Fitting an antibody to ComEA

An arginine on a loop of the target sits against a tryptophan of the starting antibody and forms salt bridges with its acidic side chains. The target is competence protein ComEA from Oceanospirillales, possibly a single domain of it, and the binder is an antibody Fv. Every structure and binding effect here is predicted by computer, not measured.

Target: MIKHFFTALLVLILSTSSMAFAEGKSAKININTASAKTLDKELKYVGETIAKRIVEYRRKHGNFSSIEELSNVRGIGKKVVEANKKNVVVQ

Starting design: VH: QVQLVQSGAEVKKPGSSVKVSCKASGGSFIYYWISWVRQAPGQGLEYLGEVHPSTGITNYNKKFKGRVTITADKSTSTAYMELSSLRSEDTAVYYCARDDGDSDDYSIVMAYWGQGTMVTVSS VL: DVVMTQSPLSLPVTLGQPASISCRSSQSLTDSDGNTYLNWFQQRPGQSPRRLIYKASERDSGVPDRFSGSGSGTDFTLKISRVEAEDVGVYYCMQDISDPITFGQGTKLEIK

Modelled complex:
Amino acid sequence: MIKHFFTALLVLILSTSSMAFAEGKSAKININTASAKTLDKELKYVGETIAKRIVEYRRKHGNFSSIEELSNVRGIGKKVVEANKKNVVVQ
Amino acid sequence: QVQLVQSGAEVKKPGSSVKVSCKASGGSFIYYWISWVRQAPGQGLEYLGEVHPSTGITNYNKKFKGRVTITADKSTSTAYMELSSLRSEDTAVYYCARDDGDSDDYSIVMAYWGQGTMVTVSS
Amino acid sequence: DVVMTQSPLSLPVTLGQPASISCRSSQSLTDSDGNTYLNWFQQRPGQSPRRLIYKASERDSGVPDRFSGSGSGTDFTLKISRVEAEDVGVYYCMQDISDPITFGQGTKLEIK
Repeated sequence: MIKHFFTALLVLILSTSSMAFAEGKSAKININTASAKTLDKELKYVGETIAKRIVEYRRKHGNFSSIEELSNVRGIGKKVVEANKKNVVVQ
Repeated sequence: QVQLVQSGAEVKKPGSSVKVSCKASGGSFIYYWISWVRQAPGQGLEYLGEVHPSTGITNYNKKFKGRVTITADKSTSTAYMELSSLRSEDTAVYYCARDDGDSDDYSIVMAYWGQGTMVTVSS
Repeated sequence: DVVMTQSPLSLPVTLGQPASISCRSSQSLTDSDGNTYLNWFQQRPGQSPRRLIYKASERDSGVPDRFSGSGSGTDFTLKISRVEAEDVGVYYCMQDISDPITFGQGTKLEIK
């Protein structure tokens, strides 16, 4: 009896933790503050070279005003913008 | 279908300037870099610089520093390259080329090319 | 500037035979993620350049599958498995990892 209770409780705790973790991981990437390493890791179709260009663009030309302005960065076109649109914020 | 149509051939005297146009059609203009590349007779390709039409941001090959100006007019979907203080060595075919943004992970550089503009610099 | 060195500069080939063009860069064109910033262009006689290959090995839309690109780091190859008459022209490699963009000297392919 006690062994079956501990097993059921452990499974419930793990299941609850997994569901809560999955539900809570919708954090968006701020393209005006994220590091090149974060941009490389988190943006679809953006590697190290493109990520560094994003950071250099905002340093040299100021913050992005919209997600569509990512296409101002050499190497980023419409498909890259659309692929990241739901996961990116400007502030 | 993306097309880049350039202005006609030019004959110029040394010390003057030339301005070549590149009109884009068949796709979005403002989202893609426009590069300028030249080819002297019998020679290879040489990059001059580029412009992003939406922002007017430019990058120039430092070899041409102070002589090349690249601009874009969003309202006419036209990019321009102006080369000043012309010398005989500037005799070349001048091409515009547009990036493509249809690739998965970064732009496809110089995906579409204009027909070229012959610029001849002679006395 | 990144120096791009092609070999051979002149390449006479028998129709139907394979051709191979080498390109070497003065610095790595592969970033730490494995992305490679090497492109191949074809210029047929009297025509504008046409891109064939991007990312060292990705064939552009409409480019015949007899063209293939390979390599990483500083050493790259363009191969044509069976040369056709329409393949005559000059082939250029080009890097877009570092400003300014630079081209190789070109390789002139001719049918002998």

Numbering runs sequentially along each chain, not by an antibody scheme. Binder residues carry VH or VL, and all others belong to the target. The arginine is Arg74, held by VH Trp33, VH Glu50 and VH Asp99. Each mutant is built on the baseline, meaning the best design so far, and compared with it.

Problem. VH Ser103 grazes Lys79, VH Ser107 rests on Gly75, and VL Asp33 lies against Gly47 and the similarly charged Glu48. Is binding preserved in the mutant with VH S103E, VH S107Q and VL D33R?

Solution. No, it is predicted to be reduced. Arginine near Glu48 sounds attractive, but the mutant cannot be placed reliably on the target, and no single swap can be blamed.

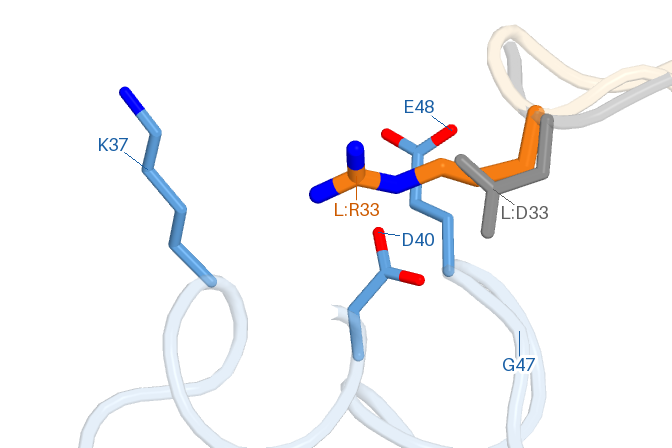
VL D33R beside the target's Asp40, Gly47 and Glu48, with the old side chain gray, the new one orange and target residues blue. These views use one predicted model apiece and draw its polar contacts as dashes; the discussion ignores those that don't recur across predictions.

Problem. VH Val109 brushes Arg74, while VL Asp31 hydrogen-bonds to Thr49 and, like VL Asp33, sits near Glu48. Suppose VH V109E, VL D31R and VL D33N are present. Would this be a poorer binder?

Solution. Yes, the prediction is a poorer one. Its arrangement is uncertain, though losing the bonds to Thr49 might outweigh better charge matching.

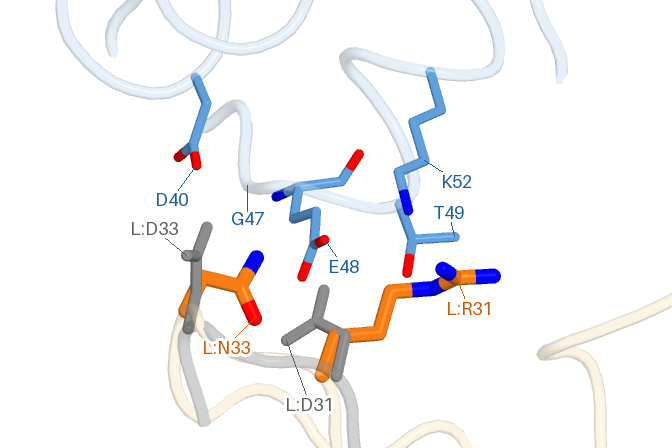
VL D31R and VL D33N near the target's Asp40, Glu48 and Thr49.

Problem. VH Ser54, in CDR-H2, makes no lasting contact with the target. Is binding preserved, improved or reduced following VH S54L?

Solution. Predicted binding improves, and this mutant becomes the baseline. The leucine lies against Glu68 and Glu69, probably covering the carbon stems of these helical glutamates, which serine is too short to reach. VH Thr55 also gains contact with Glu69, and VH Tyr32 hydrogen-bonds to the backbone of Lys78.

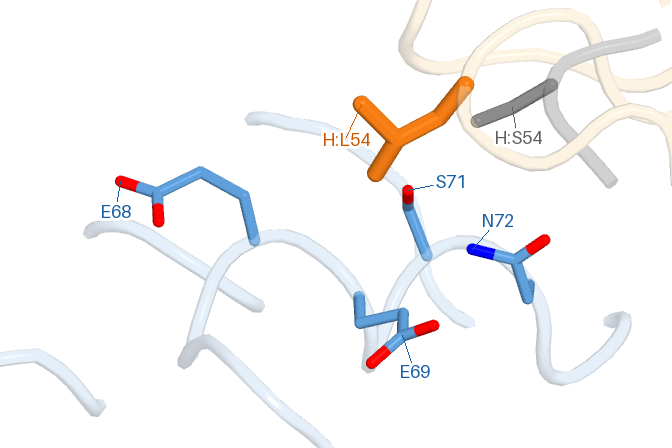
VH S54L with the target's Glu68, Glu69, Ser71 and Asn72.

Problem. VH Leu54 now covers Glu68 and Glu69. Would the VH L54Y mutant be preferred over the baseline for engaging the target?

Solution. No, the baseline is expected to bind better. No dependable complex emerges, but the larger, stiffer ring may fit poorly against this helix.

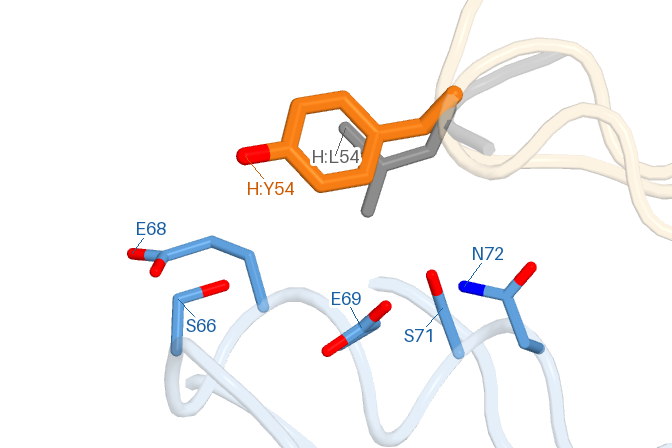
VH L54Y near the target's Ser66, Glu68 and Glu69.

Problem. Next door, VH Thr55 touches Glu69 and Asn72 and hydrogen-bonds to the latter. Is binding preserved in the VH T55S mutant?

Solution. Yes, it is essentially preserved in the prediction, and the baseline keeps threonine. Serine gives up the packing but retains the bond to Asn72, which VH His52 now bonds as well. Threonine's methyl group therefore seems dispensable.

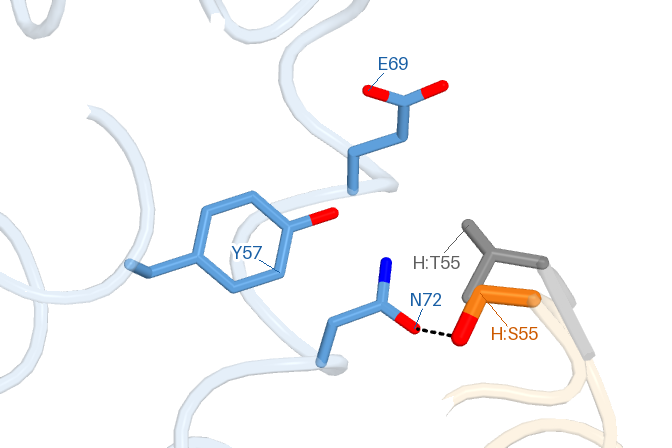
VH T55S with the target's Tyr57, Glu69 and Asn72.

Problem. Take the same threonine, against Glu69 and bonded to Asn72, and suppose VH T55Y is present. Would the antibody become a poorer binder?

Solution. Yes, it is modelled as poorer. Tyrosine reaches Glu69 but drops the bond to Asn72, and VH Tyr32 loses its bond to Lys78. Gains elsewhere, including a salt bridge from VH Asp104 to Lys79, apparently do not compensate. Alongside serine, this suggests that the position suits a hydroxyl held close to the backbone.

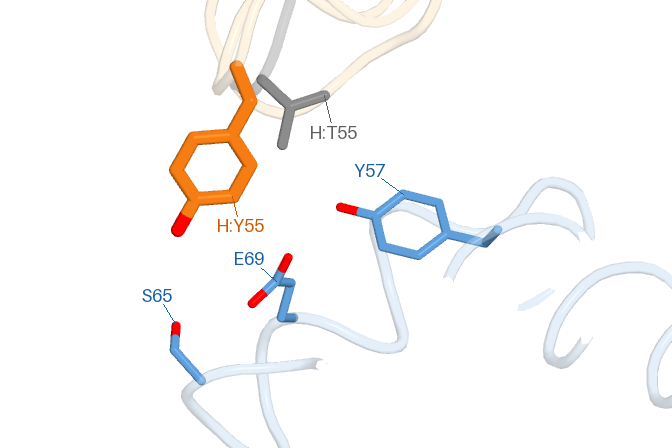
VH T55Y with the target's Tyr57, Ser65 and Glu69.

Problem. VH Tyr32 touches Gly77 and bonds to the Lys78 backbone, and VH Asp99 pairs with Arg74. VL Asp33 bonds to the Glu48 backbone, close to the acidic Asp40. Is binding preserved, improved or reduced following VH Y32N, VH D99E and VL D33L?

Solution. Computed binding is reduced. Neither new VH residue holds a steady contact, and VL Leu33 rests on Gly47 without the hydrogen bond. VL Asp99 picks up a salt bridge to Arg74, but the combined polar losses plausibly weigh more.

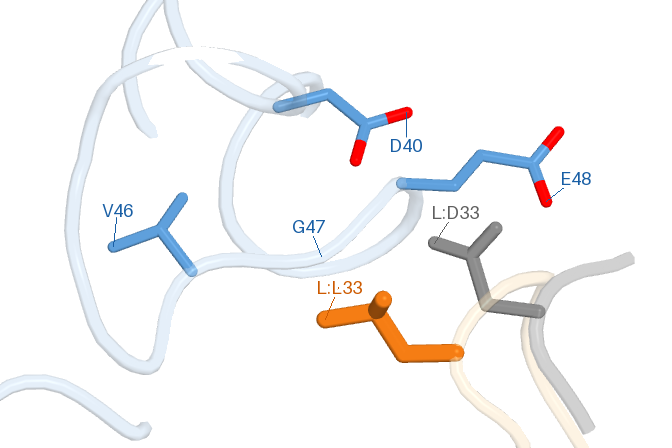
VL D33L with the target's Asp40, Val46, Gly47 and Glu48.

Problem. In this baseline VH Trp33 leans on Asn72, and VH Ser107 meets Gly75, their backbones hydrogen-bonded. Would a mutant with VH W33N and VH S107N be preferred?

Solution. No, the baseline is predicted to bind far better. The mutant has no trustworthy placement. Asparagine may crowd the close approach to Gly75, but that cannot be separated from the tryptophan swap.

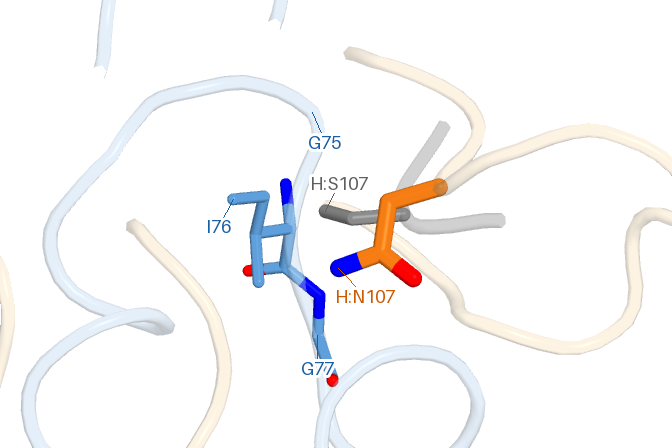
VH S107N beside the target's Gly75, Ile76 and Gly77.

Problem. VH Ile57 nestles against the target's Tyr57 and His61. Is binding preserved in the VH I57E mutant?

Solution. No, predicted binding falls. The new contacts are unresolved, but these two rings probably suit a nonpolar partner better than a carboxylate, which is costly to strip of water.

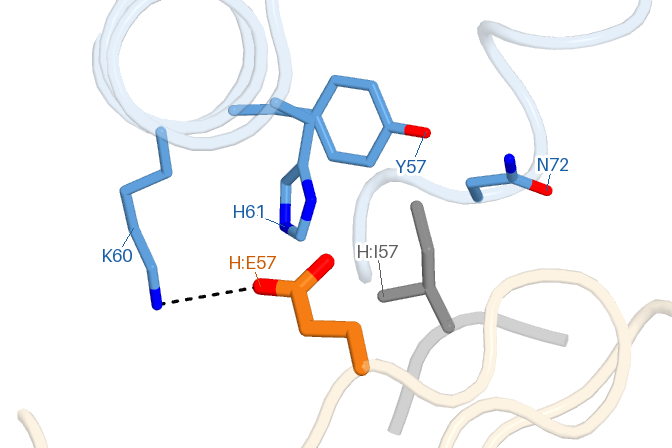
VH I57E with the target's Tyr57, Lys60, His61 and Asn72.

Problem. VL Ser32 hydrogen-bonds to Glu48 through both backbone and side chain. Suppose VL S32D is present. Would this make a poorer binder?

Solution. No, it is computed to be about as good, and serine stays. Aspartate has no stable contact, but VL Asp33 gains a bond to Thr49, so a neighbor in the loop may make up the loss.

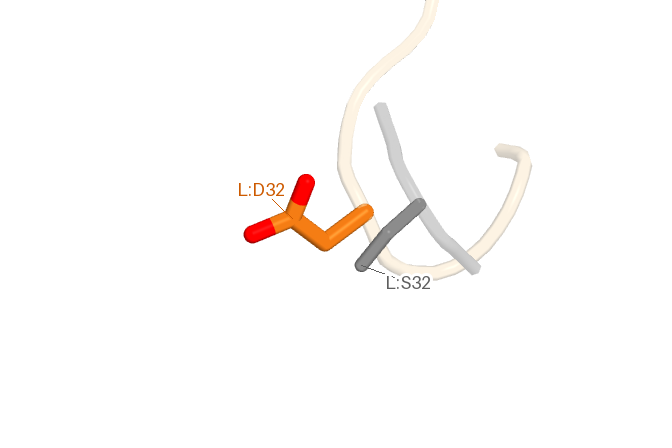
VL S32D, with no target residue near enough to draw.

Problem. VH Asp102, in CDR-H3, only skims Lys79. Is binding preserved, improved or reduced following VH D102Y?

Solution. It is predicted to be reduced. Tyrosine also skims Lys79, so direct contact explains little. The cause may be weaker attraction to this lysine-bearing helix, or the accompanying loss of the bond from VH Tyr32 to Lys78.

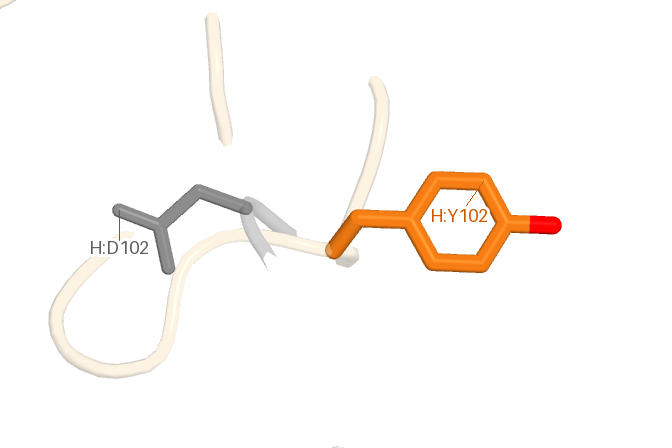
VH D102Y, with no target residue within drawing range.

Problem. VH Tyr31 lies across Glu68, Ser71 and Lys78, VH Ile57 meets Tyr57 and His61, and VH Ser103 grazes Lys79. Would a mutant with VH Y31S, VH I57Q and VH S103G be preferred over the baseline?

Solution. No, the baseline has the better predicted binding. With no reliable geometry, we can only infer that removing a ring and making a nonpolar contact polar costs useful packing.

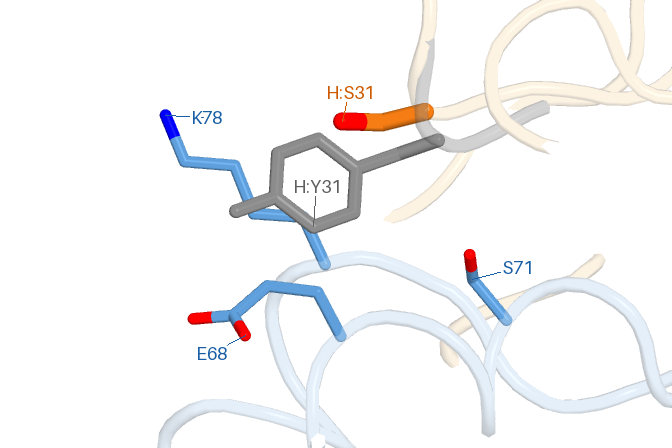
VH Y31S near the target's Glu68, Ser71 and Lys78.

Problem. VH Leu54, VH Thr55 and VH Ile57 together cover Glu68, Glu69, Asn72, Tyr57 and His61. Is binding preserved with VH L54Q, VH T55L and VH I57Q?

Solution. No, the prediction is a large reduction, with no settled complex. Two nonpolar side chains turn polar and the hydroxyl between them disappears, which plausibly mismatches much of CDR-H2.

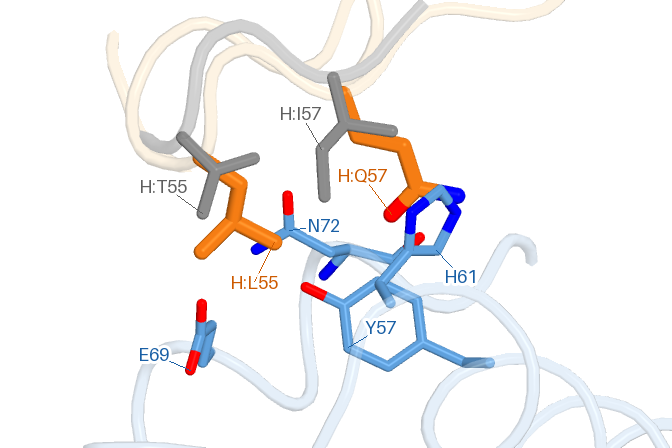
VH T55L and VH I57Q near the target's Tyr57, His61, Glu69 and Asn72.

Problem. VH Tyr31 contacts Glu68, Ser71 and Lys78, while the backbone of VL Ile97 bonds to Arg53. Suppose VH Y31H and VL I97E are present. Would the binder be poorer?

Solution. Yes, it is expected to be poorer. The antibody shifts on the target, the histidine finds no steady partner, and the glutamate bonds to Thr49. VH Tyr32 and VH Trp33 lose contacts too, so the cost may be spread across CDR-H1.

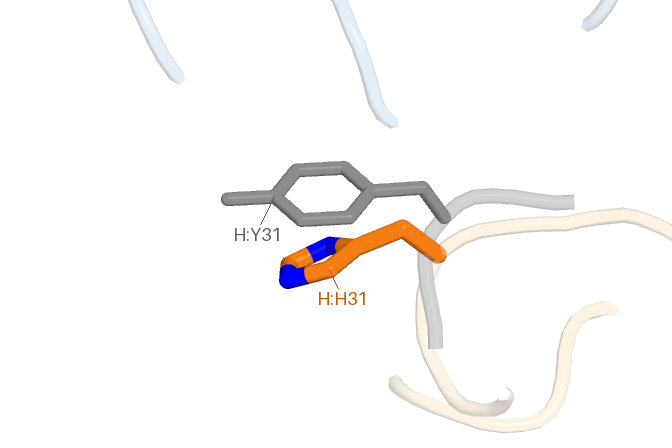
VH Y31H, with no target residue close enough to show.

Problem. VH Leu54 covers Glu68 and Glu69, VH Ile57 meets Tyr57 and His61, and VL Asp33 bonds to the Glu48 backbone near Asp40. Is binding preserved, improved or reduced following VH L54P, VH I57V and VL D33S?

Solution. Modelled binding improves, and all three swaps enter the baseline. Proline makes no steady contact, while valine still touches both rings. Serine keeps the bond to Glu48, rests on Gly47 and hydrogen-bonds to Asp40. Trading repulsion for a hydrogen bond is an appealing explanation, although no mutant isolates it.

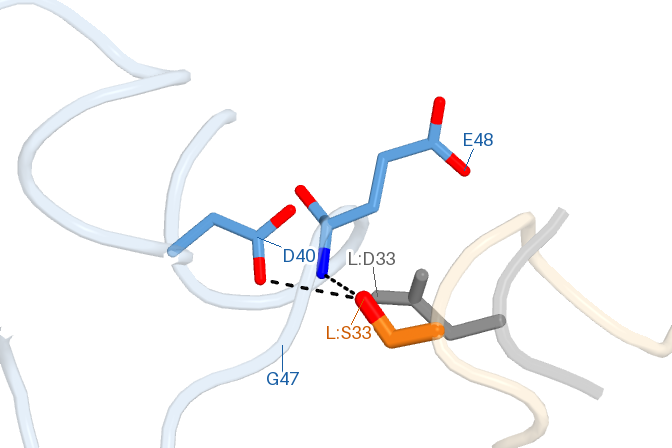
VL D33S with the target's Asp40, Gly47 and Glu48.

Problem. VH Trp33 now lies against Arg74, and VH Pro54 has no regular partner. Would a mutant with VH W33G and VH P54L be preferred over the baseline?

Solution. Yes, it is predicted to bind better, and both swaps are kept. Leucine again covers Glu68 and Glu69. Glycine has no steady contact, but Arg74 gains a hydrogen bond from framework residue VH Tyr47 and contact with VH His52. Removing the bulky ring may let the arginine settle differently, though the restored leucine could also account for the gain.

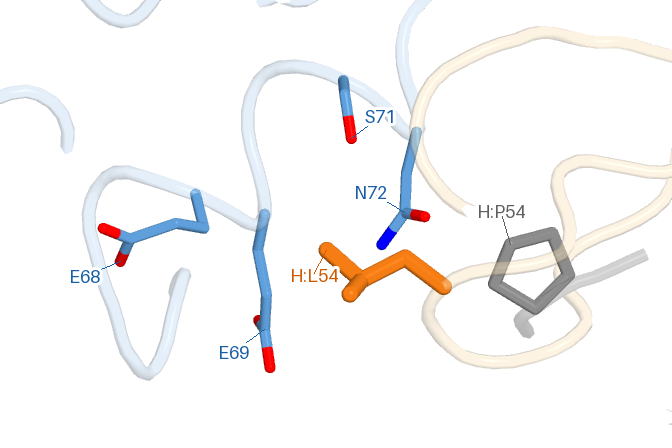
VH P54L with the target's Glu68, Glu69, Ser71 and Asn72.

Problem. VH Leu54 rests on Glu68 and Glu69, VH Asp104 on Tyr45, and VL Tyr37 on Thr49. Is binding preserved with VH L54K, VH D104V and VL Y37T?

Solution. No, computed binding drops sharply, and the arrangement is uncertain. Lysine complements the glutamates in charge, but disturbing three separate patches may cost more than that offers.

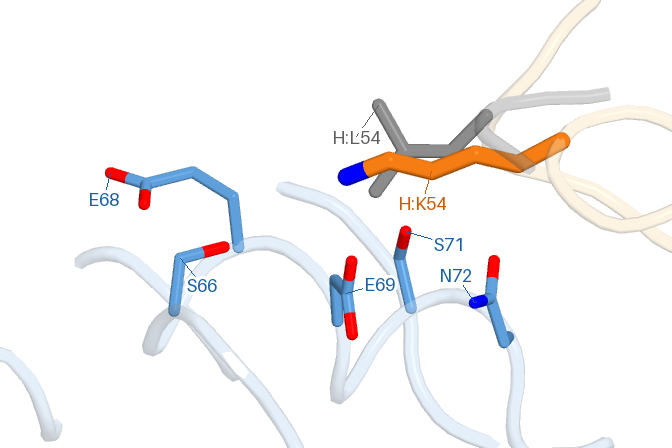
VH L54K near the target's Ser66, Glu68 and Glu69.

The best design overall carries VH W33G, VH S54L, VH I57V and VL D33S, and it is predicted to bind far better than the start.

Final design: VH: QVQLVQSGAEVKKPGSSVKVSCKASGGSFIYYGISWVRQAPGQGLEYLGEVHPLTGVTNYNKKFKGRVTITADKSTSTAYMELSSLRSEDTAVYYCARDDGDSDDYSIVMAYWGQGTMVTVSS VL: DVVMTQSPLSLPVTLGQPASISCRSSQSLTDSSGNTYLNWFQQRPGQSPRRLIYKASERDSGVPDRFSGSGSGTDFTLKISRVEAEDVGVYYCMQDISDPITFGQGTKLEIK

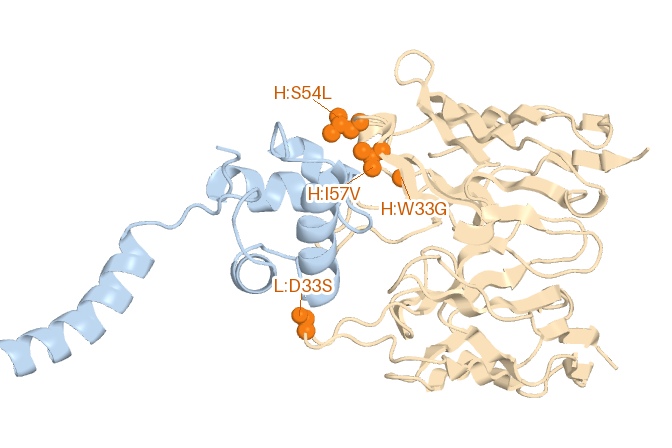
The final complex, with the target pale blue, the binder pale orange and side chains that differ from the start as orange spheres.

What, then, does this target want? The predictions favor surrounding Arg74 with acids at VH Glu50 and VL Asp99, a hydrogen bond from VH Tyr47, and packing from VH His52, VH Val109 and VL Ile101. Tryptophan at VH 33 is not required. Nearby, the small VH Ser107 meets Gly75 backbone to backbone, while VH Tyr31 and VH Tyr32 cover Glu68, Gly77 and Lys78.

Along CDR-H2, they favor leucine at VH 54 against Glu68 and Glu69, threonine or serine at VH 55 for Asn72, and a branched nonpolar residue at VH 57 against the target's Tyr57 and His61. In the light chain, the favored design places a small, neutral hydroxyl at VL 33 between Asp40 and Glu48, keeps VL Asp31 and VL Tyr37 on Thr49, and offers the CDR-L3 backbone to Arg53.

The single swaps argue against tyrosine at VH 54, VH 55 or VH 102, and against glutamate at VH 57. Every mutant adding arginine or lysine near the target's acids is also predicted to bind worse, though each carries other swaps. On this charged surface, the predictions seem to favor close fit and well-placed hydrogen bonds over charge matching alone.